Substitutions in a minibinder against the Acidiphilium acetyl-hydrolase Bah

Target sequence: MPSLASHIVNPLIRAIVKSQLSADVSGRTEAEIARRVRRALGTPVLPPPGGRYVKGECGGIPGLWTEPKAPPAATVLYIHGGGFIACSPATHKPFTLAFAKRGFRVFAPDYRLAPEHRFPAALDDALAAYRGLLDAGGDPASLVIAGDSAGGGLALSTLVAAKRAGLPMPACAVLFSPWTDLACAGDSMRANLRADPMLCATTMPAAAALYLGAADKRDPLASPLHADLAGLPPLCIHASAIEVLRDDSTRLATRAREAGVEVSIRLWDNMPHVWPIFQLLLPEARRTMDEVAEYLTARIAQTRR

Starting minibinder: MEEIAFMLGGDKVSIFISDDGTKVYVGIEDDKGKIFLYKLTPNFTLIRTDEKFDSFEEAKKAVEEKIKQ

Computed backbone of the complex, before any changes:
Amino acid sequence: MPSLASHIVNPLIRAIVKSQLSADVSGRTEAEIARRVRRALGTPVLPPPGGRYVKGECGGIPGLWTEPKAPPAATVLYIHGGGFIACSPATHKPFTLAFAKRGFRVFAPDYRLAPEHRFPAALDDALAAYRGLLDAGGDPASLVIAGDSAGGGLALSTLVAAKRAGLPMPACAVLFSPWTDLACAGDSMRANLRADPMLCATTMPAAAALYLGAADKRDPLASPLHADLAGLPPLCIHASAIEVLRDDSTRLATRAREAGVEVSIRLWDNMPHVWPIFQLLLPEARRTMDEVAEYLTARIAQTRR
Amino acid sequence: MEEIAFMLGGDKVSIFISDDGTKVYVGIEDDKGKIFLYKLTPNFTLIRTDEKFDSFEEAKKAVEEKIKQ
């Protein structure tokens, strides 16, 4: 049963975030649309106290290291969300700290954003960071890639690109509310149009267009739902039952399993899009990260065998 | 009365909750620094009151009076 907190937080998100993302886009310049998305999504959510953050680089890509207190169990490459337009490692400190508190070292690349840098700039940066972890002597069995929303899709596209390049796969991937289909064709885009407290399905194609530029919205590196998924590592997917991107996750689970990929997927009741970012406000946000840490610990032990 | 203050979507926000949890108000700051007050209905909908304030402290005092009623 969803917490009382979700019944308070969801109306707030609707009043403040969805209201901005629902505004009409006709007649607006790309810069005006980007500014709106950046205001709506790019406000840092307050992380719990006690983070150890270090600015650095990996694979030539600037970003943020978040350090655990004890020697790390593994390293997580964390690809932040924000519609490919907004956010930063700083806005996603609640995620990177949540992993670090549970014993993982995290690198979050400050990857190039649209519309200033369109597809495939963000993917090139994420792949360079992944290669950088490997080149620094990182054991693939102790690497994890993770991401939320657009960053969840980007994490998956990074795995597809890494496979094509002959790079070793990490132990697993963790995807929170991933956006895997930029054509926005999933049934939940319509079925959850009203229920989703944060995203507006009718304006998401405009955000996708800023990222895509001239690229095909069904390009498998832009919309990894359509990629050849065979040989990818196990996927751990957490999504909301009420978000418009629900079926970006359920369709991904189906296609990945058909390709022989192991998938663990959980749909959470009454959660806003990317709810784990609300570590201080939602008990479900903390519980999700506990489940993820449990999954990662087991998976890493299996991969090292 | 408990107060939870944070930022969301570019706005400063405070949630005000009565000690028994039955009354919930929300103050949201606009781009001019005015605090607009909302009440959470039993159906979990935010209804904008007609009240606005120059500060969260003034909003807090007003909510304290409403909760006493």
């Amino acid at each position: 049963m969803p917490s009382l907190a979700s019944h308070i937080v969801n109306p707030l998100i609707r009043a403040i975030v969805k209201s901005q993302l629902s505004a009409d886009v006709s007649g607006r310049t790309e810069a005006e649309i980007a500014r709106r998305v950046r205001r709506a999504l790019g406000t840092p959510v307050l992380p719990p106290p006690g983070g150890r953050y270090v600015k650095g680089e990996c694979g030539g890509i600037p970003g943020l290291w978040t350090e655990p207190k004890a020697p790390p169990a593994a390293t997580v490459l964390y690809i932040h969300g924000g519609g490919f337009i907004a956010c930063s490692p700083a806005t996603h400190k609640p995620f990177t700290l949540a992993f670090a508190k549970r014993g993982f070292r995290v690198f979050a690349p400050d990857y190039r954003l649209a519309p200033e840098h369109r597809f495939p700039a963000a993917l090139d940066d994420a792949l360079a960071a992944y290669r950088g972890l490997l080149d620094a002597g990182g054991d693939p069995a102790s690497l994890v890639i993770a991401g939320d929303s657009a960053g969840g899709g980007l994490a998956l596209s990074t795995l597809v690109a890494a496979k094509r390049a002959g790079l070793p796969m990490p132990a697993c991937a963790v995807l929170f509310s991933p956006w895997t289909d930029l054509a926005c064709a999933g049934d939940s885009m319509r079925a959850n149009l009203r229920a989703d407290p944060m995203l507006c399905a009718t304006t998401m194609p405009a955000a996708a267009a800023l990222y895509l530029g001239a690229a095909d919205k069904r390009d498998p590196l832009a919309s990894p739902l359509h990629a050849d998924l065979a040989g990818l590592p196990p996927l751990c997917i957490h999504a909301s039952a009420i978000e418009v991107l629900r079926d970006d996750s359920t369709r991904l689970a189906t296609r990945a399993r058909e390709a022989g990929v192991e998938v663990s997927i959980r749909l959470w009741d009454n959660m806003p899009h990317v709810w784990p970012i609300f570590q201080l406000l939602l008990p479900e946000a903390r519980r999700t990260m506990d489940e993820v840490a449990e999954y990662l610990t087991a998976r890493i032990a299996q991969t090292r065998r | 009365m408990e107060e939870i203050a944070f930022m969301l979507g570019g706005d400063k926000v405070s949630i005000f909750i009565s000690d028994d949890g039955t009354k919930v108000y929300v103050g949201i700051e606009d781009d001019k620094g005015k605090i607009f007050l909302y009440k959470l209905t039993p159906n979990f909908t935010l209804i904008r009151t007609d009240e606005k304030f120059d500060s969260f402290e003034e909003a807090k005092k007003a909510v304290e009076e409403k909760i006493k009623q």

The site consisted mainly of a greasy helical stretch near the target's N-terminus, running from Leu4 through His7, Ile8, Pro11, Leu12, Ile13, Ile16 and Val17. The target's Phe278 and Leu281 extended that surface, while its Gln20, Arg39 and Thr43 formed a more polar edge. The binder met the site with a five-stranded sheet and the loop between its first two strands. All structures and binding outcomes here were computed rather than measured.

1. I4E with I17A was predicted to be strongly unfavorable for binding. In the starting design, the binder's Ile4 on strand 1 only grazed target Leu281, and its Ile17 on strand 2 only grazed target Ile8. The variant had no reliable placement on the target. Such light contacts hardly explain so large a drop. The isoleucines may have supported the binder's own sheet, or a carboxylate may have been unwelcome beside a greasy surface, but the two substitutions could not be judged separately.

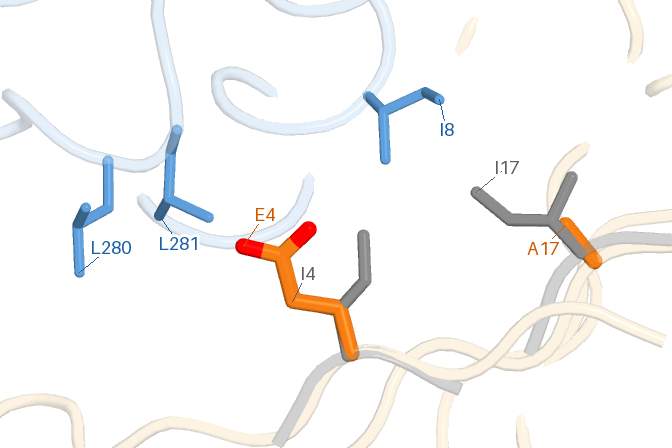
I4E and I17A laid onto the earlier design's pose near target Ile8, Leu280 and Leu281, with old side chains in gray, new ones in orange and target residues in blue. The close-ups each come from a single predicted structure, whose polar contacts are dashed; the text counts only contacts that most of the models share.

2. With I15A and F44M, predicted affinity was far lower than for the best design so far, still the starting one. The binder's Ile15 on strand 2 had rested against target Ile8 and Leu12, and its Phe44 on strand 5 had covered target Leu4 and His7. No dependable binding mode emerged afterwards. Alanine removes most of a branched side chain and methionine replaces a flat ring with a flexible chain, so either or both could have loosened the grip on the helix.

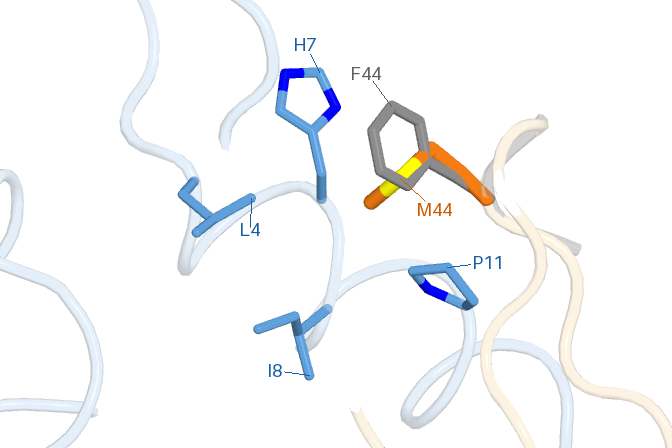
F44M shown with target Leu4, His7, Ile8 and Pro11.

3. L8A severely impaired predicted binding. The binder's Leu8, on strand 1, had nestled among target Leu12, Ile13, Ile16, Val17 and Phe278, and with alanine there the complex could not be modelled with confidence. Since this was the only substitution, the result pointed to Leu8 as an anchor. A methyl group presumably left most of that hydrophobic pocket empty.

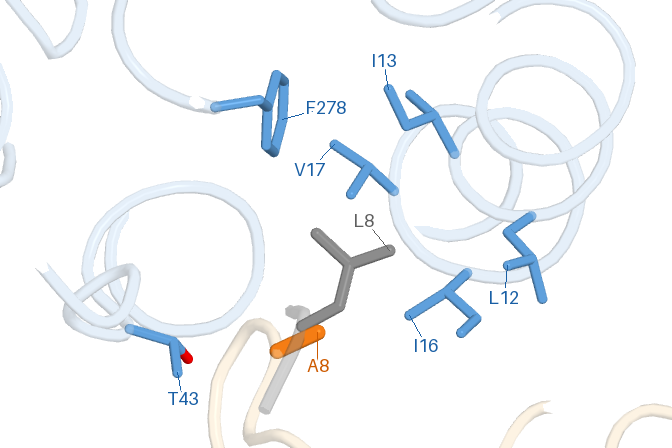
L8A overlaid on the earlier design's pose, among target Leu12, Ile13, Ile16, Val17, Thr43 and Phe278.

4. For L8E, the predicted outcome was a large loss of affinity. Again the packing of binder Leu8 against the target helix and Phe278 gave way to an uncertain pose. Glutamate has the reach that alanine lacks, but burying its charge among hydrocarbon side chains means shedding water with nothing to compensate. Taken with L8A, this suggested that the pocket needed both bulk and nonpolar character.

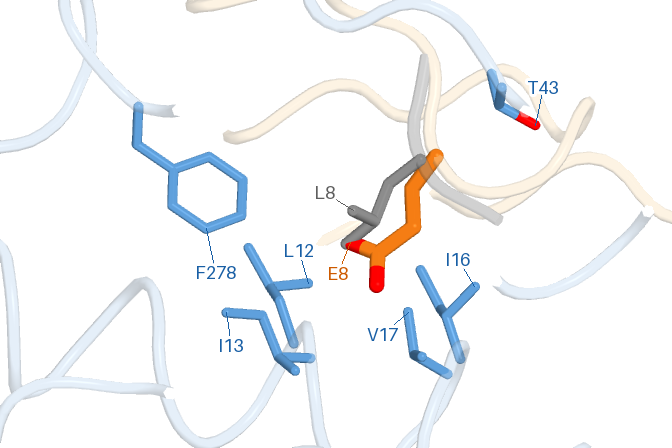
L8E superimposed on the earlier design's pose, with target Leu12, Ile13, Ile16, Val17, Thr43 and Phe278.

5. F6Q with V26L was very unfavorable for modelled binding. The binder's Phe6 on strand 1 had leaned on target Leu281, and its Val26 on strand 3 had touched target Leu12. The variant found no convincing position on the target. Glutamine offers a leucine much less nonpolar surface than a phenyl ring does, and a larger residue at position 26 may have crowded the helix. Either explanation was possible.

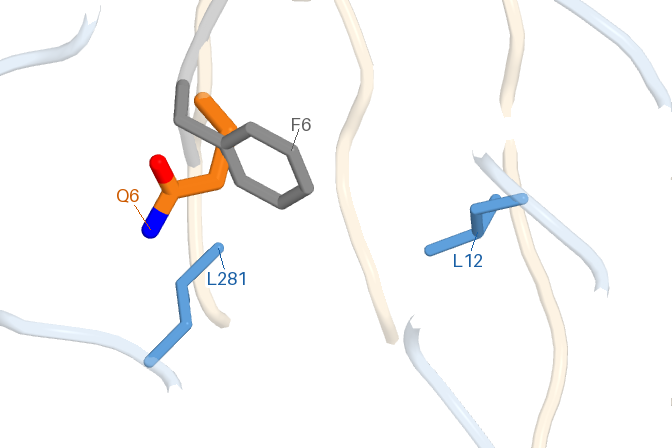
F6Q placed on the earlier design's pose, beside target Leu12 and Leu281.

6. G9K gave much lower predicted affinity than the best design so far. The binder's Gly9 sat in the loop after strand 1, where its backbone hydrogen-bonded to target Gln20 and Arg39. With lysine, no trustworthy pose remained. Glycine can adopt turn geometries that strain other residues, and it lets the backbone approach a partner closely. Lysine may have spoiled either feature, besides bringing a positive charge near Arg39.

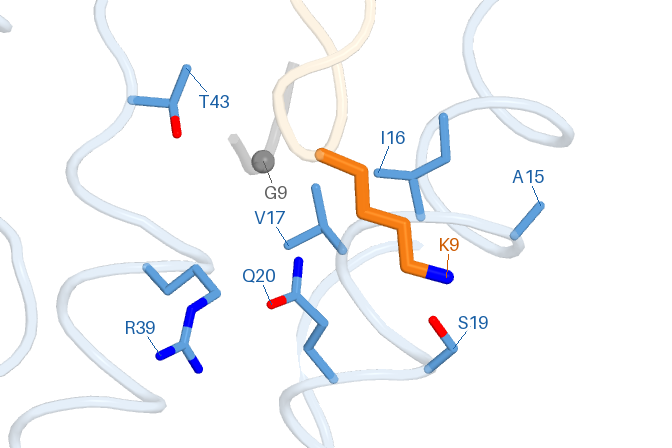
G9K with target Ala15, Ile16, Val17, Ser19, Gln20, Arg39 and Thr43 around it.

7. G9R with I28F sharply weakened predicted binding. Besides replacing the hydrogen-bonding loop glycine, this trial enlarged the binder's Ile28, which had lain against target Ile16 from strand 3. The docking was again unresolved. Arginine is long and cationic like lysine, so position 9 could plausibly have accounted for the result, leaving the effect of I28F unknown.

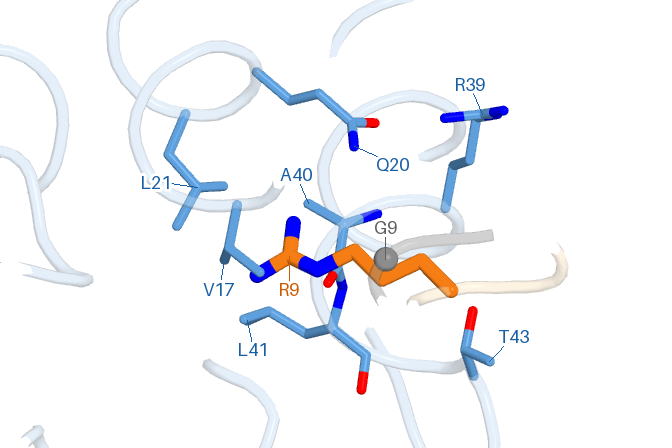
G9R laid over the earlier design's pose, near target Val17, Gln20, Leu21, Arg39, Ala40, Leu41 and Thr43.

8. For L40M, the predicted outcome was a large gain of affinity. On the binder's strand 4, Leu40 had contacted only target Pro11, whereas Met40 kept that contact and also reached target Ile8. Methionine is longer, unbranched and still hydrophobic, which probably let it lie across neighboring turns of the helix. This variant became the best design so far, and Met40 was carried forward.

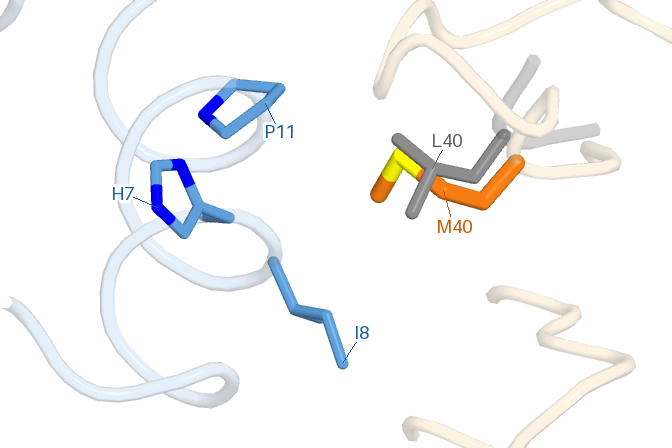
L40M alongside target His7, Ile8 and Pro11.

9. D11F was favorable for predicted binding. The binder's Asp11, on strand 2, had formed a salt bridge with target Arg39. Phe11 instead packed against that arginine and target Ile16. Elsewhere, binder Gly9 lost its backbone hydrogen bond to Arg39, while binder Asp31 picked up a salt bridge to it. An exposed ion pair often contributes little because water competes for both partners, and an aromatic ring can cover an arginine's flat head and aliphatic stem. That trade probably helped, although the rearrangement around Arg39 may have contributed too. Phe11 was kept alongside Met40.

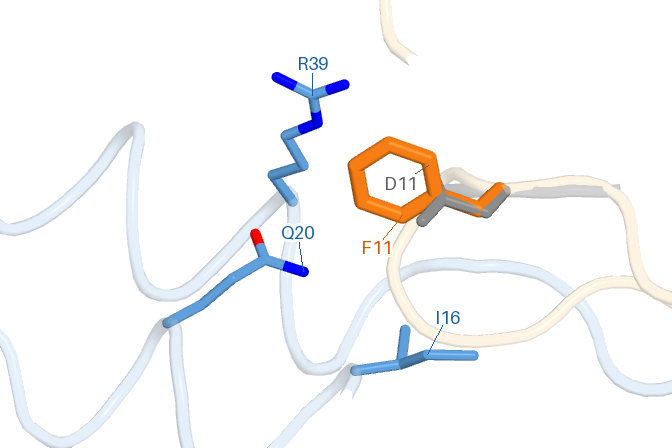
D11F next to target Ile16, Gln20 and Arg39.

10. With E2Q and V26A, predicted affinity was higher than for the best design so far. Binder position 2, on strand 1, had no persistent contact with the target as either glutamate or glutamine. At position 26, alanine only brushed the target Leu12 that valine had packed against, so these contacts did not explain the gain. A smaller residue may have let the sheet settle closer, which would fit the earlier result with V26L, but removing the charge at position 2 could also have mattered. Both substitutions were carried forward.

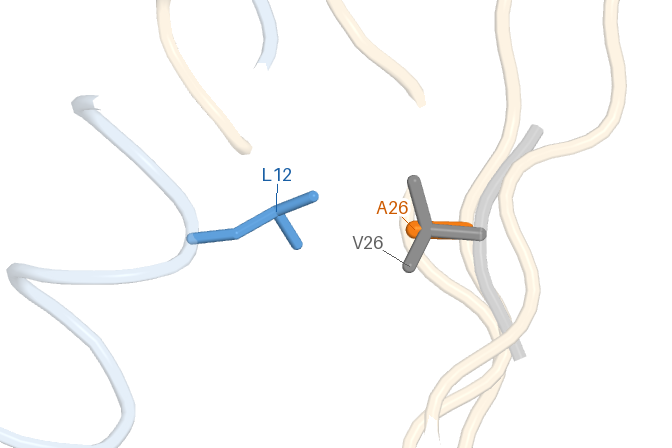
V26A opposite target Leu12.

11. F6Y with M40E greatly impaired predicted binding. Binder Phe6 had been in contact with target Leu281, and binder Met40 with target Ile8 and Pro11, but the variant could not be placed reliably. Glutamate put a charge on the nonpolar patch where methionine had helped, making it a natural suspect. Tyrosine's added hydroxyl might also have fitted poorly, and this pairing could not distinguish the two.

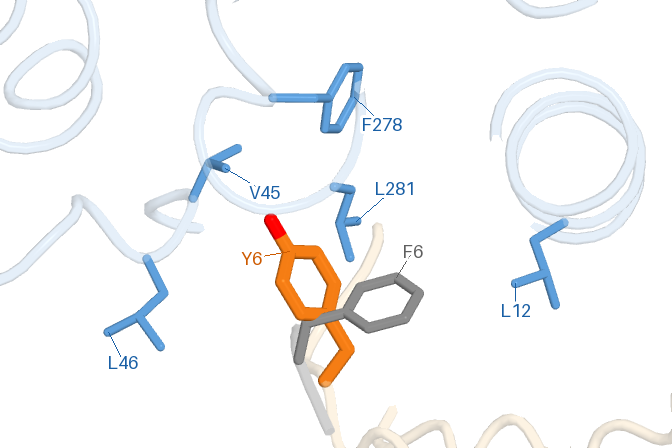
F6Y shown with target Leu12, Val45, Leu46, Phe278 and Leu281.

12. For I15V, the predicted outcome was essentially no change in affinity. Binder Ile15 had packed against target Ile8 and Leu12, and the shorter valine made only glancing contact with them. Valine keeps the hydrophobic, beta-branched character that suits a strand, which may be why the trimming was tolerated. The best design so far stayed in place, with Ile15.

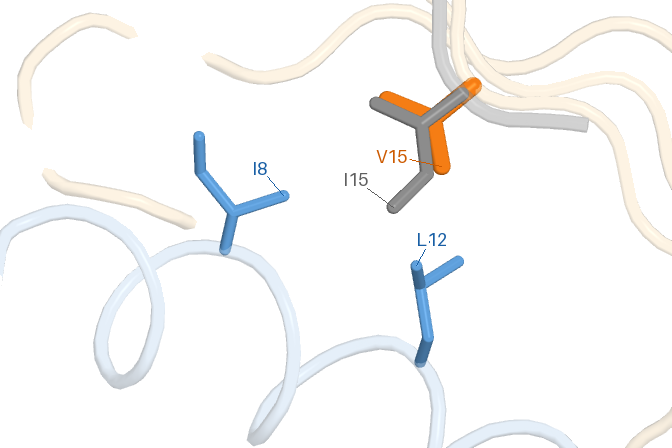
I15V facing target Ile8 and Leu12.

13. Y38W was about neutral for predicted binding. Neither tyrosine nor tryptophan at this position on the binder's strand 4 made lasting contact with the target, so the larger ring apparently had nothing to engage. Tyr38 was retained.

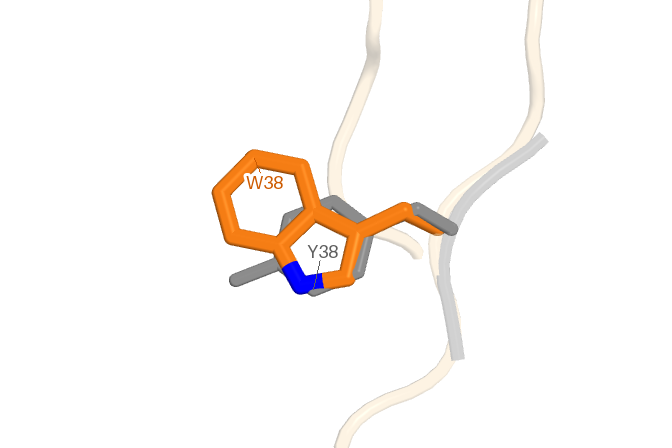
Y38W, with no target residue close enough to be drawn.

14. F6Q with F44M gave far lower predicted affinity than the best design so far. Binder Gln6 gave up the phenylalanine's contact with target Leu281, instead packing against target Leu46 and hydrogen-bonding to its backbone. Binder Met44 still touched target His7 but no longer Leu4. The binder's Leu8, though unchanged, also lost contact with target Leu12, Ile13 and Val17. This suggested that the binder had shifted and partly unseated its anchor, a cost the new hydrogen bond did not repay. Neither substitution was ever tried alone, so their shares remained unknown.

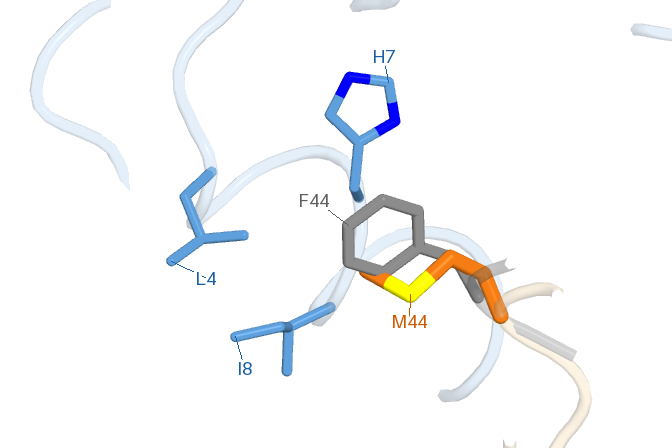
F44M beside target Leu4, His7 and Ile8.

15. L8S with F11L badly impaired predicted binding. Binder Leu8 had filled the pocket between the target helix and Phe278, binder Phe11 had rested on target Arg39, and the variant yielded no credible pose. Serine is small and polar, so the results for L8A and L8E made it the likelier cause. Whether leucine could stand in for Phe11 was left open.

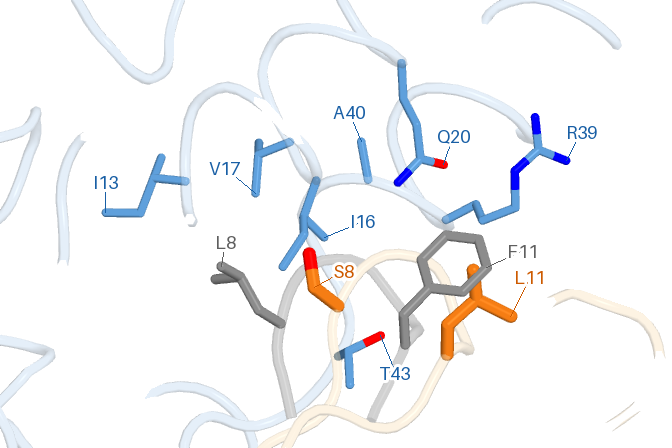
L8S and F11L set on the earlier design's pose, with target Ile13, Ile16, Val17, Gln20, Arg39, Ala40 and Thr43.

The best design overall came from trial 10 and carried E2Q, D11F, V26A and L40M. Its interface was modelled with confidence, and its predicted binding was far better than that of the starting design.

Final minibinder: MQEIAFMLGGFKVSIFISDDGTKVYAGIEDDKGKIFLYKMTPNFTLIRTDEKFDSFEEAKKAVEEKIKQ

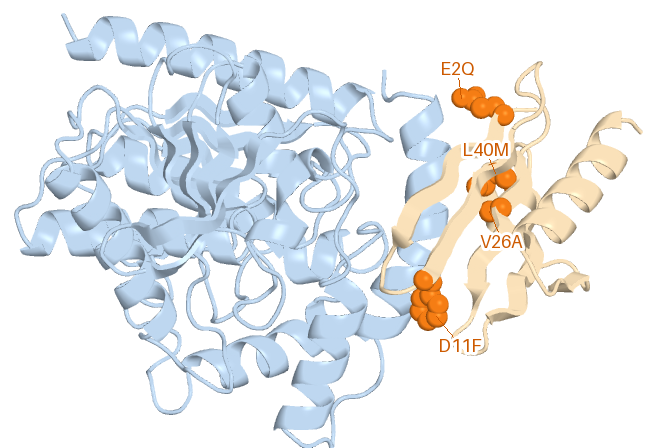
The whole final complex, with the target in pale blue, the binder in pale orange and side chains that differ from the start as orange spheres.

Against this target, the predictions favored a broad hydrophobic sheet face laid along the N-terminal helix. They favored leucine at binder position 8 for the pocket by target Phe278, methionine at 40 across target Ile8 and Pro11, and phenylalanine at 11 against target Arg39. Glycine was preferred over lysine at 9, where the final loop's backbone bonded to target Gln20 and, through Gly10, to target Thr43. Isoleucine or valine served at 15, and alanine suited 26, at least together with Gln2. Binder Met7, Val13, Val24, Ile28 and Leu46 supplied further nonpolar packing.

The predictions argued most clearly against small or charged residues at binder position 8 and a long cationic side chain at 9. On the weaker evidence of paired substitutions, they also favored keeping phenylalanines at 6 and 44, and avoiding extra bulk at 26 or a charge at 40.